User: The target is an AsnC family transcriptional regulator: MIDDTDRRLIELLMRDGRRPFTELAGELEVSEATVRGRVSRLQESGILKIVALCNPLTLGHQSIRLMIGVRDHSPRAVAKSLAEMAMVNHVALATGARDIWVEATCRDLDQLVTLLDDVRRLPGVTDIDEFVLLELYKDYSWVGLREKSGQAAGQSFGS

The starting minibinder is: RRRRRRRRRIKRAFRIFLRLFNRAFRYGYPDEALMLLRQFIAYLKKHSPKDDFFIELLEEALKAMEEAIKSGNDPLSAFVEKFAERFEEFERR

Where do they meet?

Reply: The binder's first two helices cover a target helix bearing hydrophobic L109, V113 and L116 and acidic D110 and D117, plus strand and loop residues around Q62 and from E130 to E135. All structures and outcomes here are computed, with no measurements behind them. Each variant is compared with the reference, the best design so far.

User: What does R12A+A13T+L20F do?

Reply: In binder helix 1, R12 forms a salt bridge with target D117, A13 grazes V113, and L20 rests on V132. The variant is predicted to weaken binding. No reliable bound arrangement emerges, so contacts cannot identify the responsible swap.

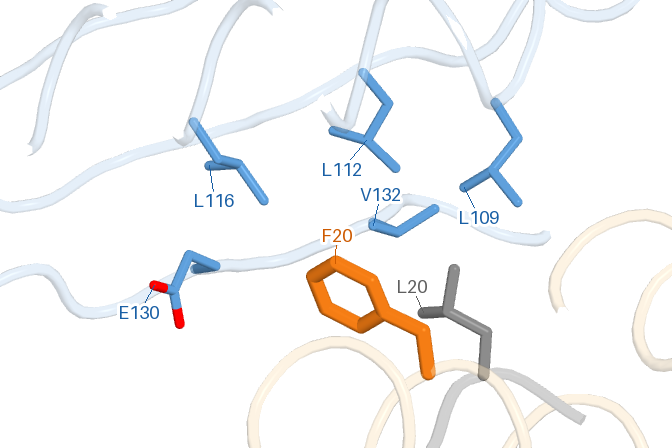
L20F, with the old side chain gray, the new one orange, and target L109, L112, L116, E130 and V132 blue. In every panel, a dashed line is a polar contact in that particular model; the text follows the consensus of the predictions, so the two can differ.

User: And E32R?

Reply: E32, in helix 2, only brushes target L134. The swap is predicted to be beneficial and enters the reference. R32 lies against L134 and hydrogen-bonds to target Q62, probably helped by its longer reach and hydrogen-donating tip.

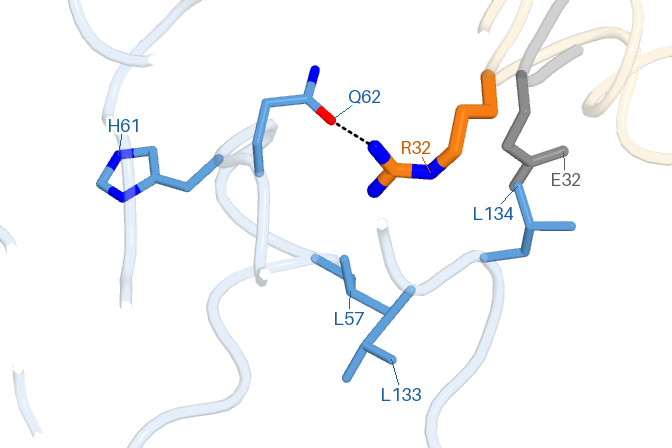
E32R beside target H61, Q62 and L134.

User: What about R19K?

Reply: R19, in helix 1, pairs with target E130. The change is predicted to be neutral and is not kept. Lysine preserves the salt bridge, suggesting that either positive side chain serves.

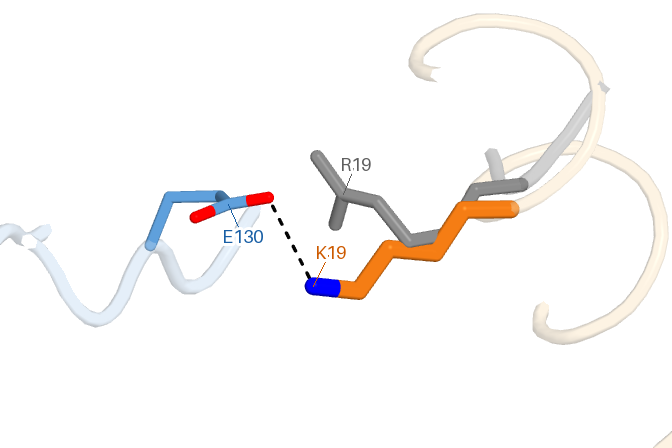
R19K beside target E130.

User: How does R9Y+Y29W fare?

Reply: R9, in helix 1, forms salt bridges with target D110 and D117, touches V113 and hydrogen-bonds to T114. The binder's loop residue Y29 lies against target L134 and E135, hydrogen-bonding to the latter. The pair is computed to be unfavorable. The binder cannot be placed with confidence, leaving the cause unclear.

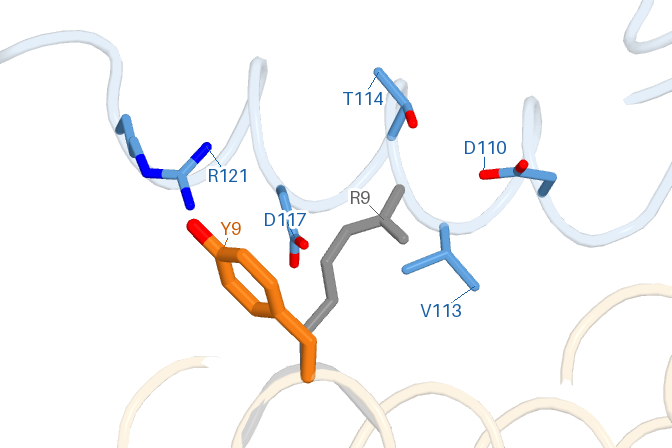
R9Y overlaid on the earlier design's pose, near target D110, V113, T114 and D117.

User: What happens with Y43L+H47Y?

Reply: Both helix 2 residues touch target D110, with H47 hydrogen-bonding to it. These swaps are predicted to boost binding, and both carry forward. Y47 retains that bond, while L43 reaches target L109 as well as D110, and binder R9 gains a hydrogen bond to the D110 backbone. The leucines' hydrophobic contact may help, though neither swap is tested alone.

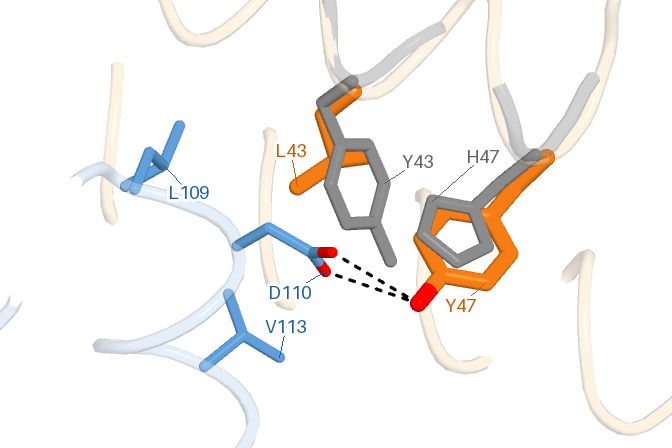
Y43L+H47Y near target L109, D110 and V113.

User: And R9H+I16V+Y27K?

Reply: Along helix 1, R9 bridges target D110 and D117, I16 skims the hydrophobic patch around V113, and Y27 leans on L134. The combination is predicted to be helpful and becomes the reference. H9 hydrogen-bonds to D110, both H9 and V16 sit against V113, and K27 still meets L134. The R9 salt bridges thus appear dispensable here. Compact valine may fit the patch better, but the credit cannot be divided.

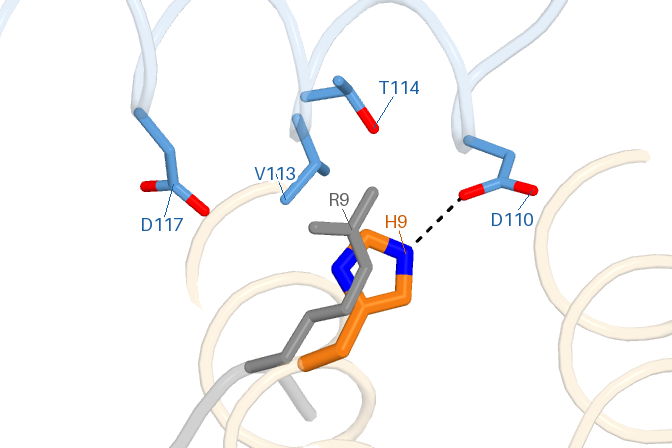
R9H near target D110, V113, T114 and D117.

User: What about L20A+R23F+L36M?

Reply: In helix 1, L20 covers target V132 and R23 pairs with E130. In helix 2, L36 grazes target Q62. The variant is predicted to be deleterious. M36 reaches target L109, but A20 and F23 make no lasting contact, and binder V16 leaves V113. Losing hydrophobic cover and a salt bridge probably outweighs the gain.

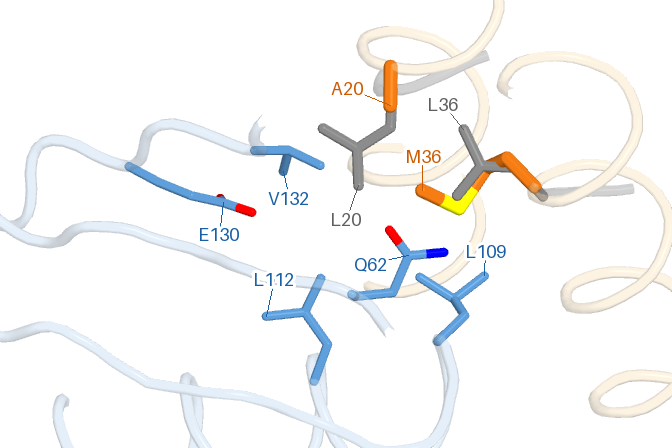
L36M and L20A near target Q62, L109, E130 and V132.

User: How about V16L+Y29N+R32L?

Reply: Binder V16 contacts target V113, Y29 engages L134 and E135, and R32 engages Q62 and L134. Together the swaps are predicted to diminish binding sharply. L16 shifts to target L109 and L112, N29 scarcely reaches its partners, and L32 keeps only L134. The lost hydrogen bonds to E135 and Q62 are plausible causes.

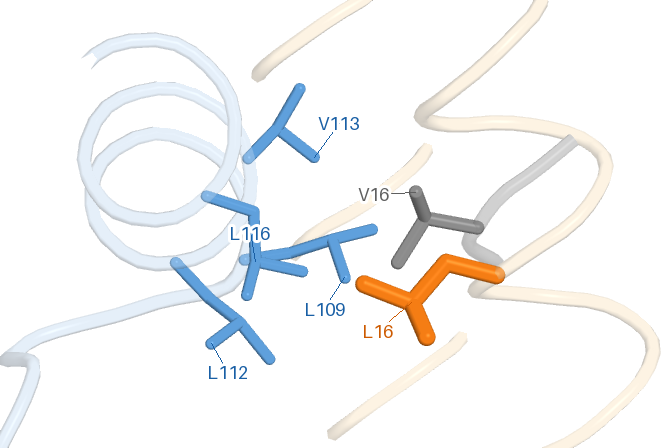
V16L near target L109, L112, V113 and L116.

User: And R32L+L36K+Y47W?

Reply: In helix 2, R32 hydrogen-bonds to target Q62, L36 brushes it, and Y47 hydrogen-bonds to D110. This set is computed to be strongly unfavorable. K36 now bonds to Q62 and W47 to D110, but L32 only skims L134. A Q62 bond from another position apparently cannot replace the arginine, although the other swaps may contribute to the loss.

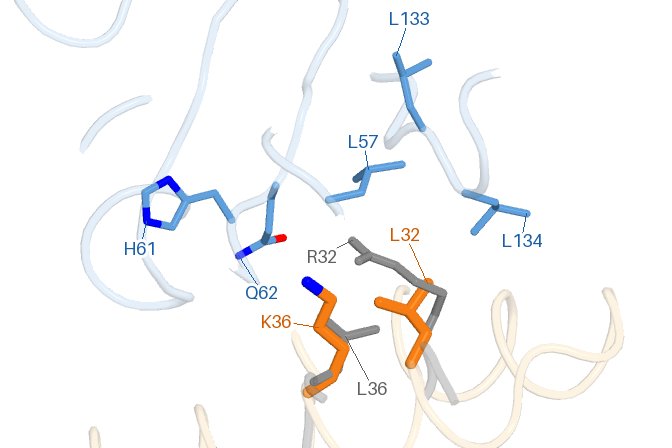
R32L and L36K near target H61, Q62 and L134.

User: What does M35L+A68M+P75G do?

Reply: M35, in helix 2, rests on target G60, while A68 in helix 3 and P75 in helix 4 have no stable target contact. The variant is predicted to strengthen binding and is the new reference. L35 stays on G60, M68 and G75 remain off the interface, and binder R32 gains a hydrogen bond to the backbone of target H61. Helix 2 may settle differently, though no single swap can be credited.

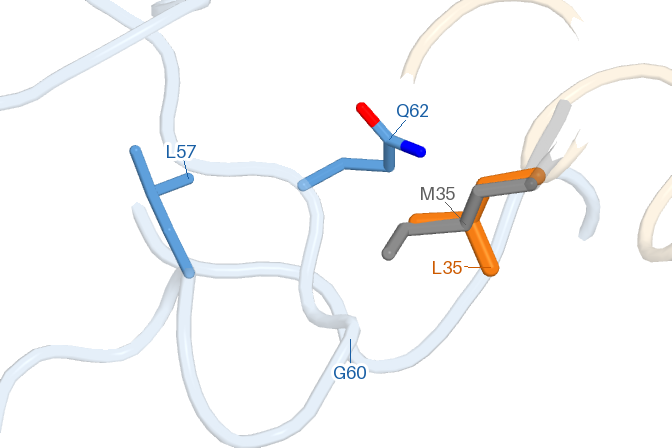
M35L near target L57, G60 and Q62.

User: And F14L+L44M+I55L?

Reply: These residues, in helices 1, 2 and 3 respectively, have no persistent target contact. Replacing them is predicted to be harmless, and the reference stands. The new side chains also miss the target and probably preserve the fold by staying hydrophobic.

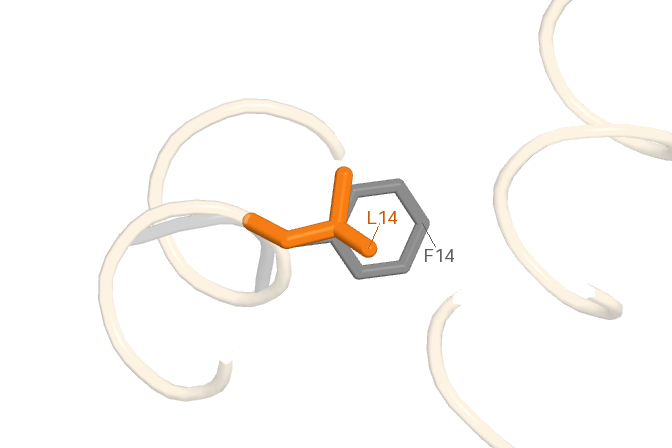
F14L, with no target residue near enough to draw.

User: What about R32S?

Reply: Binder R32 hydrogen-bonds to target H61 and Q62 and lies along L134. Serine is predicted to be very harmful. It merely grazes L134 and seems too short for either bond. A new contact between binder F17 and target L109 does not compensate. This lone swap supports the idea that losing arginine also hurts both R32L variants.

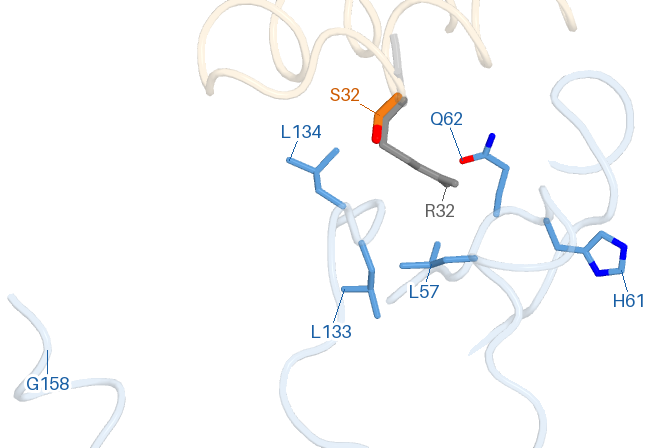
R32S near target H61, Q62 and L134.

User: How does E60K+I69F fare?

Reply: Both sit in binder helix 3 without a regular target partner. The pair is predicted to be neutral and is not adopted. Neither new residue engages the target, and a hydrogen bond from binder R32 to the backbone of target L57 brings no evident gain.

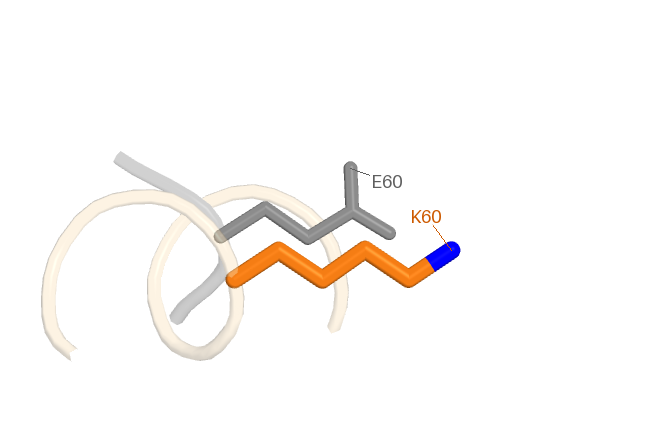
E60K, with no target residue within drawing range.

User: And R6N?

Reply: R6, early in helix 1, has no sustained target contact. The swap is predicted to be harmless, leaving the reference unchanged. N6 likewise finds no partner, so this charge appears unnecessary.

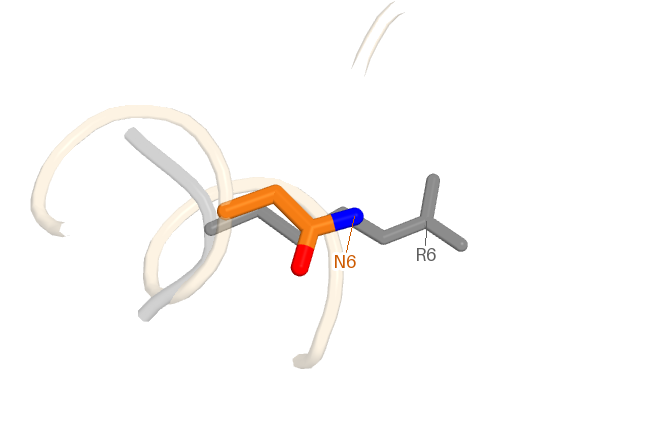
R6N, with no target residue close enough to show.

User: What about E56K?

Reply: E56, in binder helix 3, lies off the interface. Reversing its charge is predicted to be neutral, so the reference stays. Binder R32 again reaches the backbone of target L57, but K56 itself remains unengaged, which probably explains the indifference.

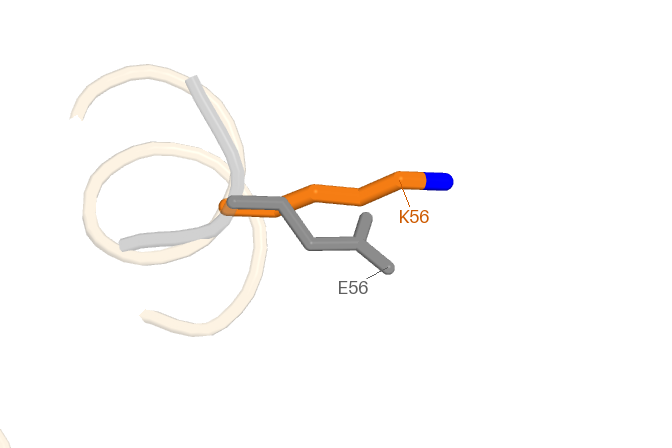
E56K, with no target residue near enough to appear.

User: And A24G+L35D+L43W?

Reply: A24, in helix 1, brushes target L134, while L35 and L43 in helix 2 rest on target G60 and D110. The variant is computed to be highly unfavorable. No dependable bound structure is available to explain why. Glycine might loosen the helix, aspartate might bury a charge, or tryptophan might crowd D110.

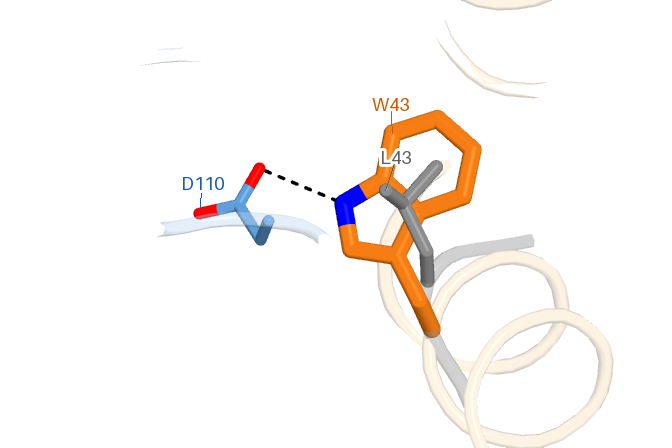
L43W beside target D110.

User: Which design is best overall?

Reply: It carries R9H+I16V+Y27K+E32R+M35L+Y43L+H47Y+A68M+P75G, a combination predicted to strengthen binding greatly over the start, with a confidently modelled interface.

Its sequence is: RRRRRRRRHIKRAFRVFLRLFNRAFRKGYPDRALLLLRQFIALLKKYSPKDDFFIELLEEALKAMEEMIKSGNDGLSAFVEKFAERFEEFERR

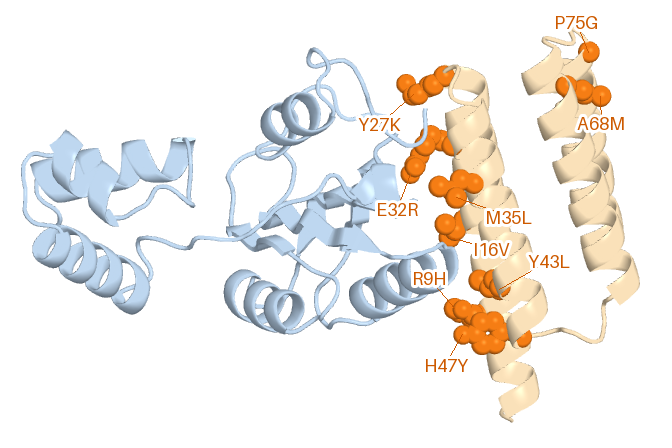
The final complex, with the target pale blue, the binder pale orange, and side chains that differ from the start as orange spheres.

User: What does this target want from a binder?

Reply: The predictions most clearly favor arginine at binder position 32, long enough to lie along target L134 while hydrogen-bonding to Q62 and the H61 backbone.

Elsewhere, the evidence comes mostly from grouped swaps and modelled contacts. These favor positive residues at binder positions 12, 19 and 46, facing target D117, E130 and D110, with lysine or arginine serving at 19. They also favor hydrogen-bonding side chains: H9 and Y47 for target D110, Y29 for E135, and Q39 for Q62. Hydrophobic V16, L20, L35 and F40 cover target V113, V132, G60 and L109 respectively, with L43 resting beside D110.

Above all, the predictions argue against shorter side chains at position 32. More tentatively, they discourage stripping the contacts at 12, 20 and 29, or combining glycine at 24, aspartate at 35 and tryptophan at 43. Swaps confined to positions off the interface bring no predicted gain.